This site asks a binder to handle opposite charges and an oily patch at once: several acidic side chains and a lysine share the surface with isoleucines and aromatic rings. The target was a DUF6429 domain-containing protein from unclassified Parabacteroides, and the binder was an antibody Fv. Every structure and effect on binding here was computed, not measured.

Target sequence: MKTIDEVKRDLTLILLYLNSWEEQAHVPYRRSWKGYDFDDIDKLIEQEFISGKHTSKSISFYEEGIAKAKELAKEYGIEV

Starting Fv: VH: QVQLVQSGAEVKKPGASVKVSCKASGYTFTDFLIHWVRQAPGQRLEWMGWIRIKTDTTKYSQKFQGRVTITRDTSASTAYMELSSLRSEDTAVYYCAGSVPLYILTFYIDYWGQGTLVTVSS VL: DIQMTQSPSTLSASVGDRVTITCRASQSIIDYLAWYQQKPGKAPKLLIYDATTLQSGVPSRFSGSGSGTEFTLTISSLQPDDFATYYCQQYFRTRVTFGQGTKVEIK

Modelled complex:
């Protein structure tokens, strides 16, 4: 059974993906605004799902992060 | 002010292990991300790995995977690096180095320890 | 591993010169690039992070530029305190690699 903190982190990664966009001139192409709890953002960075900087309003997805967001969305009954 | 203070110089024989300590102060210890970086005489800086104190999560350079172990003791505000199966080419200054994230975890290095010379001689 | 290659390896310059050091990554690191200054017998000192952001307390004659695979550290007017070895460091994807260093010597 997942803890509330684990669920919050799962939902954070899902929301980052659902609100993401592709920016052709940017690598990695898929980006999202980072307006979420910073402890959750930091854990997702540590897990190498996303990258981020304190000086940027957005994060970038790694391929592994996109795959994980889709997996978690399915687990939570969300069509992506 | 953030400080990283390392244990003293060591002389070791080939095949031995060394454990270097790094005491952190001036900020909440659990918020530190601590790297270990070495520099052989006249050589480049060489990253060995990091530990995120809050989560006890480590990442190791492929070169050192299997020989290096990075740990922490939160009650002593101290991180440790242990390098096993020492060889003469492991003679270097070993730095602990770190960052304290303001908002987001980052992997560039703000703070450096004074360095610990480890000499491996037969 | 992402390889970081600096050029030149050694650079001779006079006080007042404009100095340019380059760092090339083997693959795109976006702007996850830091520059360090190291003097003999001392630990490195952070100069620039995120490719272009000057660390607090670092003189404004230091600047960084670049993104992707090629990065430049510039010292606009070299001072006596600036004779040192400079390292670039990538930190893309939680892993770290340093360049081999560029030694800036007095001409």
């Amino acid at each position: 059974m997942k803890t509330i903190d684990e669920v919050k982190r799962d939902l954070t990664l899902i929301l980052l993906y659902l609100n993401s966009w592709e920016e052709q001139a940017h690598v990695p192409y898929r980006r999202s605004w980072k307006g979420y709890d910073f402890d959750d953002i930091d854990k997702l960075i540590e897990q190498e799902f996303i990258s981020g900087k304190h000086t940027s309003k957005s994060i970038s997805f790694y391929e592994e992060g996109i795959a994980k967001a889709k997996e978690l969305a399915k687990e939570y009954g969300i069509e992506v | 002010q953030v400080q990283l203070v390392q244990s003293g110089a060591e002389v070791k024989k080939p095949g031995a292990s060394v454990k270097v300590s790094c005491k952190a102060s001036g900020y909440t210890f659990t918020d530190f991300l601590i790297h270990w970086v070495r520099q052989a005489p006249g050589q480049r800086l060489e990253w060995m790995g990091w530990i995120r104190i809050k989560t006890d999560t480590t990442k190791y350079s492929q070169k050192f995977q299997g020989r290096v172990t990075i740990t922490r003791d939160t009650s002593a505000s101290t991180a440790y690096m242990e390098l096993s199966s020492l060889r003469s080419e492991d003679t270097a200054v070993y730095y602990c180095a770190g960052s304290v994230p303001l908002y987001i975890l980052t992997f560039y290095i703000d703070y450096w320890g004074q360095g610990t010379l480890v000499t491996v001689s037969s | 591993d992402i390889q970081m290659t600096q050029s030149p390896s050694t650079l001779s310059a006079s006080v007042g010169d404009r100095v340019t050091i380059t760092c090339r990554a083997s693959q795109s690191i976006i702007d996850y690039l830091a520059w360090y200054q190291q003097k003999p017998g001392k630990a490195p000192k952070l100069l620039i992070y995120d490719a272009t952001t000057l660390q607090s307390g670092v003189p404004s004659r230091f600047s960084g530029s670049g993104s992707g695979t090629e990065f430049t550290l510039t010292i606009s007017s070299l001072q006596p305190d600036d004779f040192a070895t400079y390292y670039c460091q990538q930190y893309f994807r939680t892993r770290v690699t340093f360049g081999q260093g560029t030694k800036v010597e007095i001409k």

HC and LC mark the binder's heavy and light chains, each numbered sequentially; residues given without a chain belong to the target.

The first step combined HC Leu105 to Ile, HC Tyr108 to Ala, LC Asp50 to His and LC Thr94 to Ala. The leucine had rested against Asp42, Ile45 and Glu46, and the tyrosine had grazed His54. The aspartate had hydrogen-bonded to target Thr55, and the threonine to Glu48. This form was predicted to grip far less tightly, so the starting Fv remained the current lead. No reliable pose emerged, and no single mutation could be blamed.

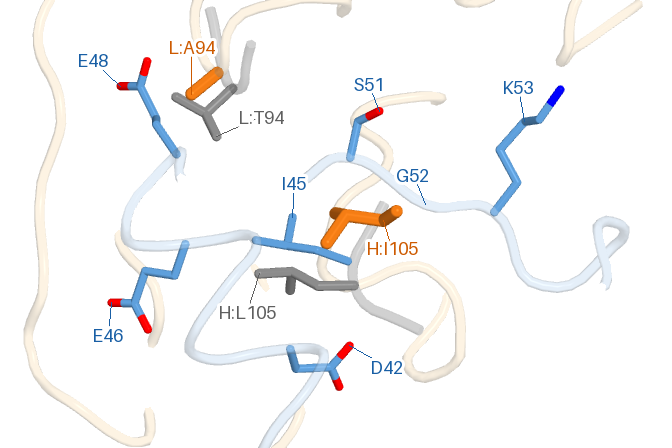
HC Leu105 to Ile and LC Thr94 to Ala are overlaid on the earlier pose near Asp42, Ile45 and Glu48, with old side chains gray, new ones orange and target residues blue. Each close-up shows one of several predicted models, with close polar atoms joined by dashes; the text goes by what most predictions agree on, which may be fewer bonds.

Next came HC Ile104 to Leu, in CDR-H3, where isoleucine had nestled among Phe38, Ile41, Ile45, Gly52 and Lys53. The modelled hold was about the same, and isoleucine stayed. Leucine traded Phe38 for Lys34 and His54, suggesting that this patch could accommodate either aliphatic shape.

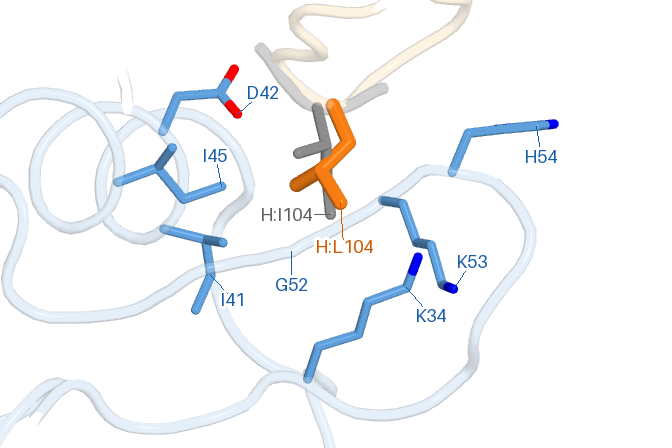
HC Ile104 to Leu is shown with Lys34, Ile41, Ile45 and His54.

HC Thr55 to Pro changed a CDR-H2 residue that had hydrogen-bonded to Glu46. The variant was a stronger predicted binder and became the current lead. Proline made no lasting contact, but HC Trp50 now met Glu46 and LC Ser28 engaged Tyr29. Any benefit was probably indirect, perhaps through loop shape or the seating of the Fv.

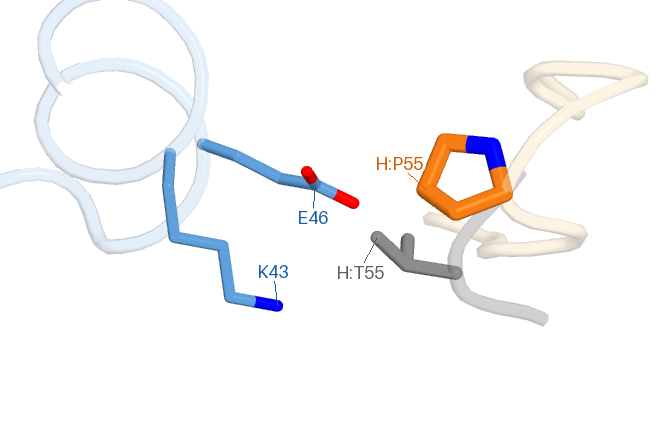
HC Thr55 to Pro is shown with Lys43 and Glu46.

LC Asp50 to Val, in CDR-L2, replaced a salt-bridge partner of Lys53 that also hydrogen-bonded to target Thr55. It sharply reduced predicted binding and was dropped. The complex could not be modelled with confidence, but valine can make neither polar interaction, which likely mattered.

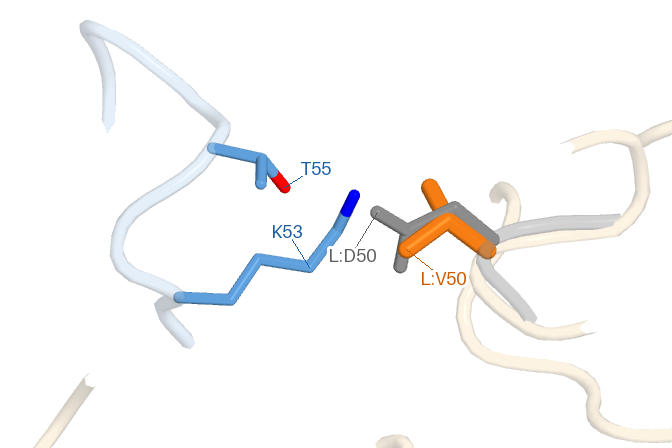
LC Asp50 to Val is overlaid on the earlier pose beside target Lys53 and Thr55.

LC Arg93 to Phe altered a CDR-L3 residue that had paired with Glu48 and Glu64 while lying against Tyr62. By prediction, it made the binder far inferior to the current lead. Its placement was uncertain, though a neutral ring presumably could not replace a positive charge between two carboxylates.

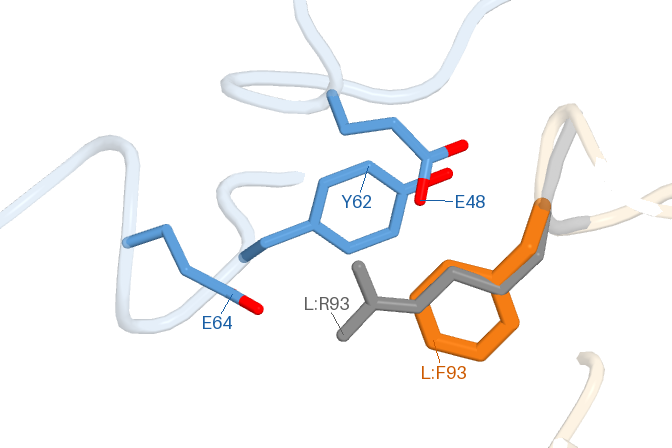
LC Arg93 to Phe is overlaid on the earlier pose with Glu48, Tyr62 and Glu64.

The following step joined HC Arg52 to Val, HC Pro55 to Thr, HC Thr58 to Ile and LC Thr53 to Ser. Only the arginine had made a steady contact, a salt bridge to Glu46. This form was expected to grip less tightly and was set aside. HC Val52 and HC Thr55 merely brushed Glu46, and LC Ser28 left Tyr29, although HC Lys59 gained a salt bridge to Glu48. Losing the arginine's charge was a plausible cause, but it was not isolated.

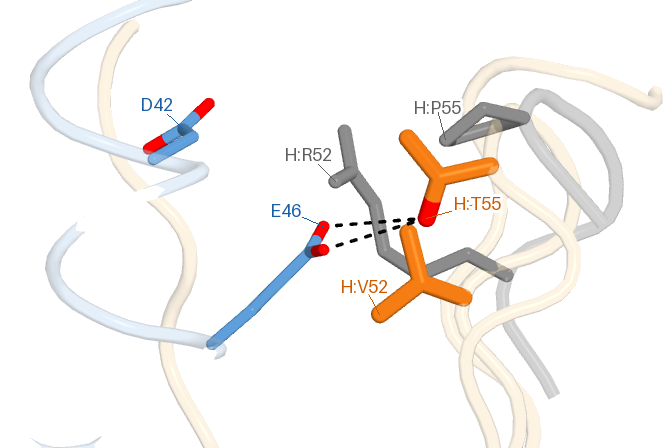
HC Arg52 to Val and HC Pro55 to Thr are shown with Asp42 and Glu46.

HC Leu105 to Ala shortened a residue that had pressed against Asp42 and hydrogen-bonded to it through the backbone. Judged against the current lead, the computed hold was much looser. No dependable pose was found. Since alanine retains the backbone groups, the leucine's bulk probably helped seat the loop.

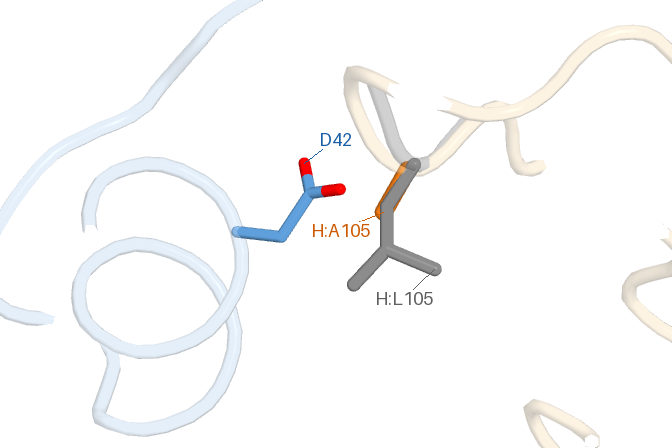
HC Leu105 to Ala is shown beside Asp42.

LC Arg93 to Trp again replaced the partner of Glu48, Glu64 and Tyr62. This variant was a much weaker predicted binder. Tryptophan still lay against Tyr62, but both salt bridges vanished, as did contacts from HC Trp50 and HC Thr57 to Glu46. Aromatic packing apparently could not make up for the charge.

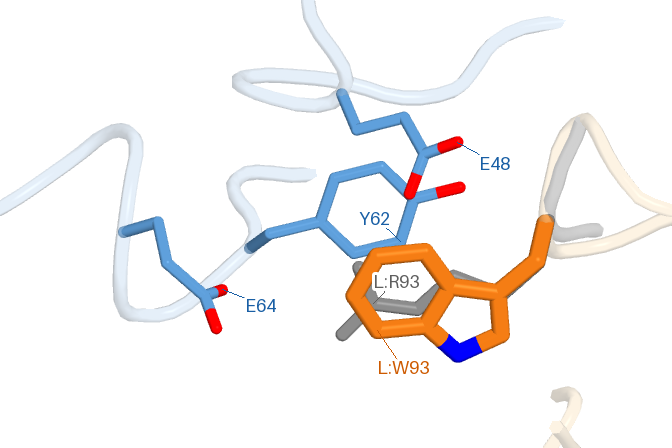
LC Arg93 to Trp is shown with Glu48, Tyr62 and Glu64.

LC Ile30 to Leu, LC Phe92 to Val, LC Arg93 to Val and LC Arg95 to Thr came together. The isoleucine had touched Tyr29, and the phenylalanine Tyr29, Ser51 and Tyr62. LC Arg93 had bridged its glutamates, while LC Arg95 only skimmed Glu48. The set greatly reduced predicted binding and gave no trustworthy pose. Losing LC Arg93 might have sufficed, so little could be inferred about the others.

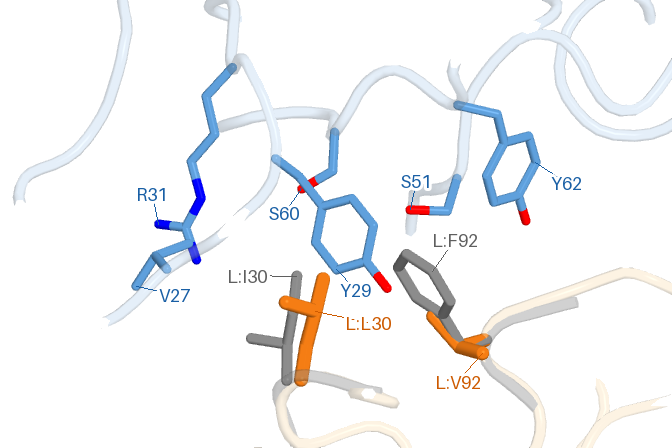
LC Phe92 to Val and LC Ile30 to Leu are overlaid on the earlier pose near Tyr29, Ser51 and Tyr62.

HC Pro101 to His changed a CDR-H3 position with no persistent target contact. It made the binder superior in predicted binding, and this variant became the current lead, with HC Pro55 retained. Histidine hydrogen-bonded to Asp42, so it likely helped by giving that helix carboxylate another partner without displacing other contacts.

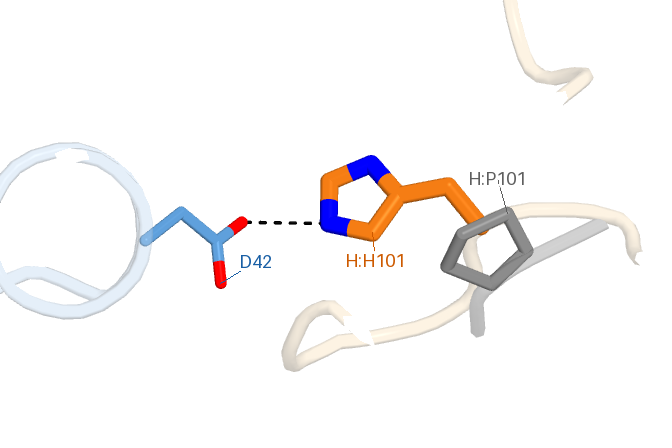
HC Pro101 to His is shown beside Asp42.

LC Thr94 to Gln lengthened a residue that had touched Ile45 and held Glu48 through backbone and side-chain hydrogen bonds. The glutamine form was predicted to grip far less tightly and was discarded. Its pose was unresolved; the site may have needed threonine's short reach rather than polarity alone.

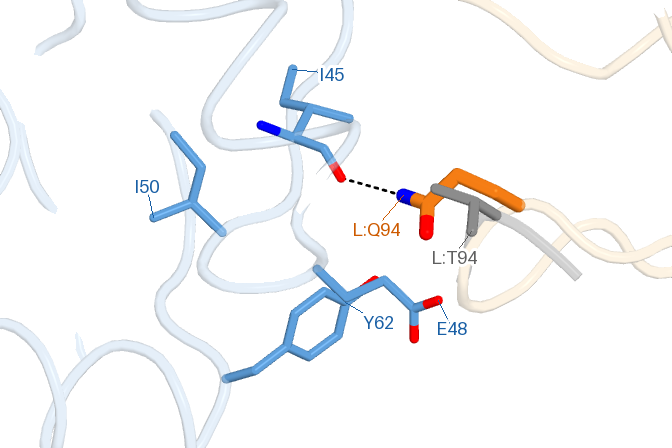
LC Thr94 to Gln is shown with Ile45, Glu48 and Tyr62.

LC Ile30 to Val trimmed a CDR-L1 side chain that had leaned on Val27 and Tyr29. Against the current lead, the modelled hold was far looser. Valine kept neither contact, and CDR-H3 lost its packing against Phe38 while gaining some at Ile45 and Gly52. Removing one carbon seemingly released an edge of the interface and shifted the rest.

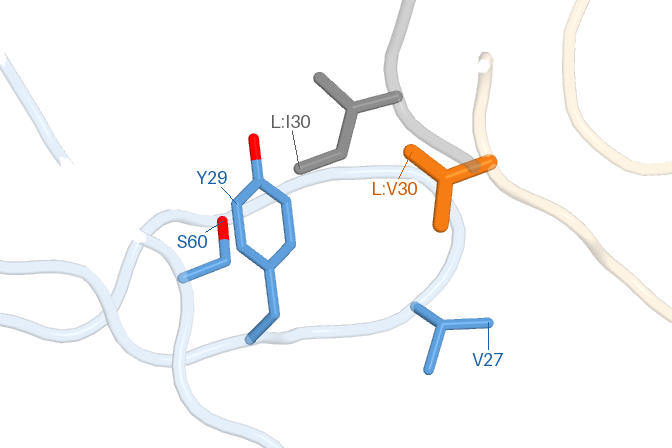
LC Ile30 to Val is shown with Val27, Tyr29 and Ser60.

LC Arg93 to Tyr put a phenol where arginine had engaged Glu48, Glu64 and Tyr62. The variant was a weaker predicted binder, so arginine stayed. Tyrosine kept only the Tyr62 contact, and neighbouring LC Thr94 lost part of its hold on Glu48. As with the other rings, missing charge was the likeliest reason.

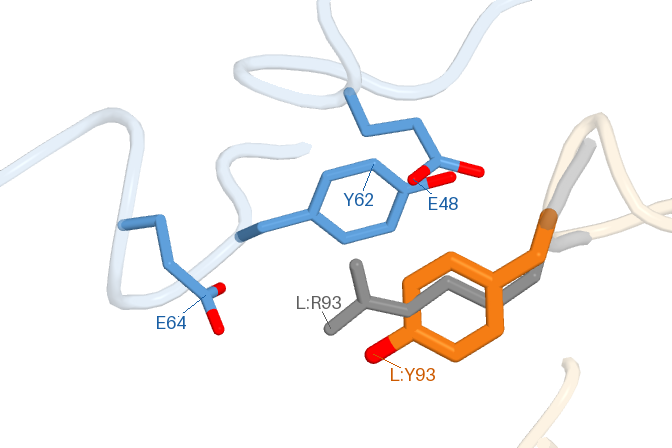
LC Arg93 to Tyr is shown with Glu48, Tyr62 and Glu64.

HC Trp50 to Arg changed a CDR-H2 residue that by then only grazed Glu46. It reduced computed binding severely, leaving no credible pose. So slight a contact did not explain this; the tryptophan may have supported the surrounding loops.

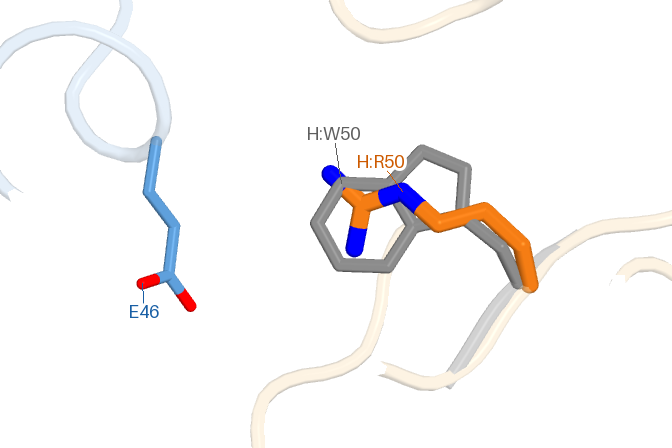
HC Trp50 to Arg is overlaid on the earlier pose beside Glu46.

Another step combined HC Pro55 to Thr, HC Tyr103 to Gln, HC Thr106 to Asp and HC Tyr108 to Leu. HC Tyr103 had lain against Phe38 and His54, HC Thr106 had brushed Lys53 and His54, and the other two had no stable contact. The binder was predicted to be superior to the current lead and replaced it. HC Gln103 kept Phe38 and hydrogen-bonded to Lys34, while HC Asp106 met Lys53 and hydrogen-bonded to the backbone and side chain of His54. HC Thr55 regained its bond to Glu46, and HC Leu108 stayed clear. The added polar pairing probably helped, though no one mutation could take the credit.

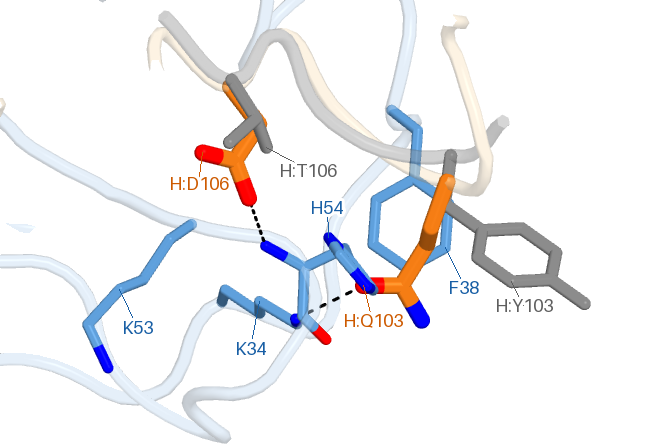
HC Tyr103 to Gln and HC Thr106 to Asp are shown with Lys34, Phe38, Lys53 and His54.

Then came HC Arg52 to Gln, HC His101 to Leu, HC Asp106 to Ser and LC Phe92 to Val. The arginine had bridged Asp42 and Glu46, and the histidine had bonded to Asp42. The aspartate had engaged Lys53 and His54, and the phenylalanine had covered Tyr29, Ser51, Ser60 and Tyr62. This form was expected to grip less tightly and was not kept. HC Gln52 hydrogen-bonded to Glu46, HC Leu101 lost contact, HC Ser106 scarcely reached Lys53, and LC Val92 kept only a backbone bond to Tyr62. Several losses may have added up.

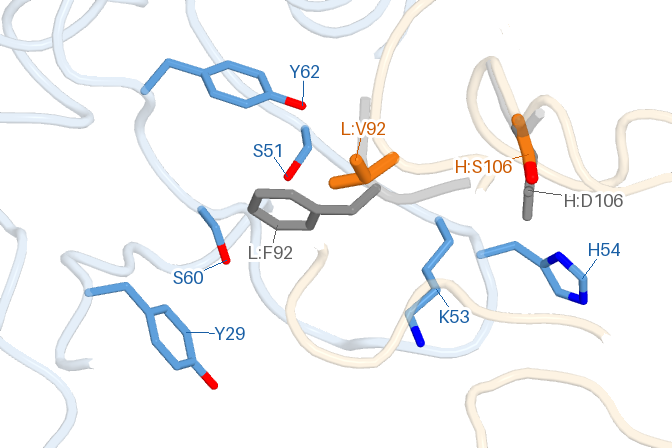
LC Phe92 to Val and HC Asp106 to Ser are shown with Tyr29, Lys53, His54 and Tyr62.

The best design overall carried HC Pro101 to His, HC Tyr103 to Gln, HC Thr106 to Asp and HC Tyr108 to Leu, all in CDR-H3, with HC Thr55 restored. Its interface was confidently modelled, and its predicted binding was far better than at the start.

Final Fv: VH: QVQLVQSGAEVKKPGASVKVSCKASGYTFTDFLIHWVRQAPGQRLEWMGWIRIKTDTTKYSQKFQGRVTITRDTSASTAYMELSSLRSEDTAVYYCAGSVHLQILDFLIDYWGQGTLVTVSS VL: DIQMTQSPSTLSASVGDRVTITCRASQSIIDYLAWYQQKPGKAPKLLIYDATTLQSGVPSRFSGSGSGTEFTLTISSLQPDDFATYYCQQYFRTRVTFGQGTKVEIK

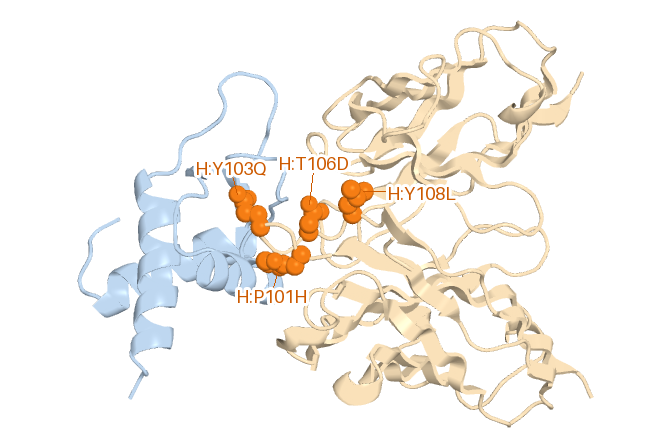
The final complex is shown with the target pale blue, the binder pale orange and side chains that differ from the start as orange spheres.

Overall, the predictions favored positive charges and hydrogen-bond donors facing the acids: HC Arg52 at Asp42 and Glu46, HC His101 at Asp42, HC Lys59 and the short LC Thr94 at Glu48, and LC Arg93 at Glu64. Around Lys53 and His54 they favored carboxylates, with clearer evidence for LC Asp50 than for HC Asp106, which was never changed alone. They also favored ample nonpolar side chains: LC Ile30 against Val27 and Tyr29, HC Leu105 along the helix, isoleucine or leucine at HC position 104, and possibly LC Phe92 over Tyr62. They disfavored aromatic replacements for LC Arg93, valine in place of LC Asp50, shortening LC Ile30 or HC Leu105, lengthening LC Thr94, and exchanging HC Trp50 for arginine, even with an acid nearby.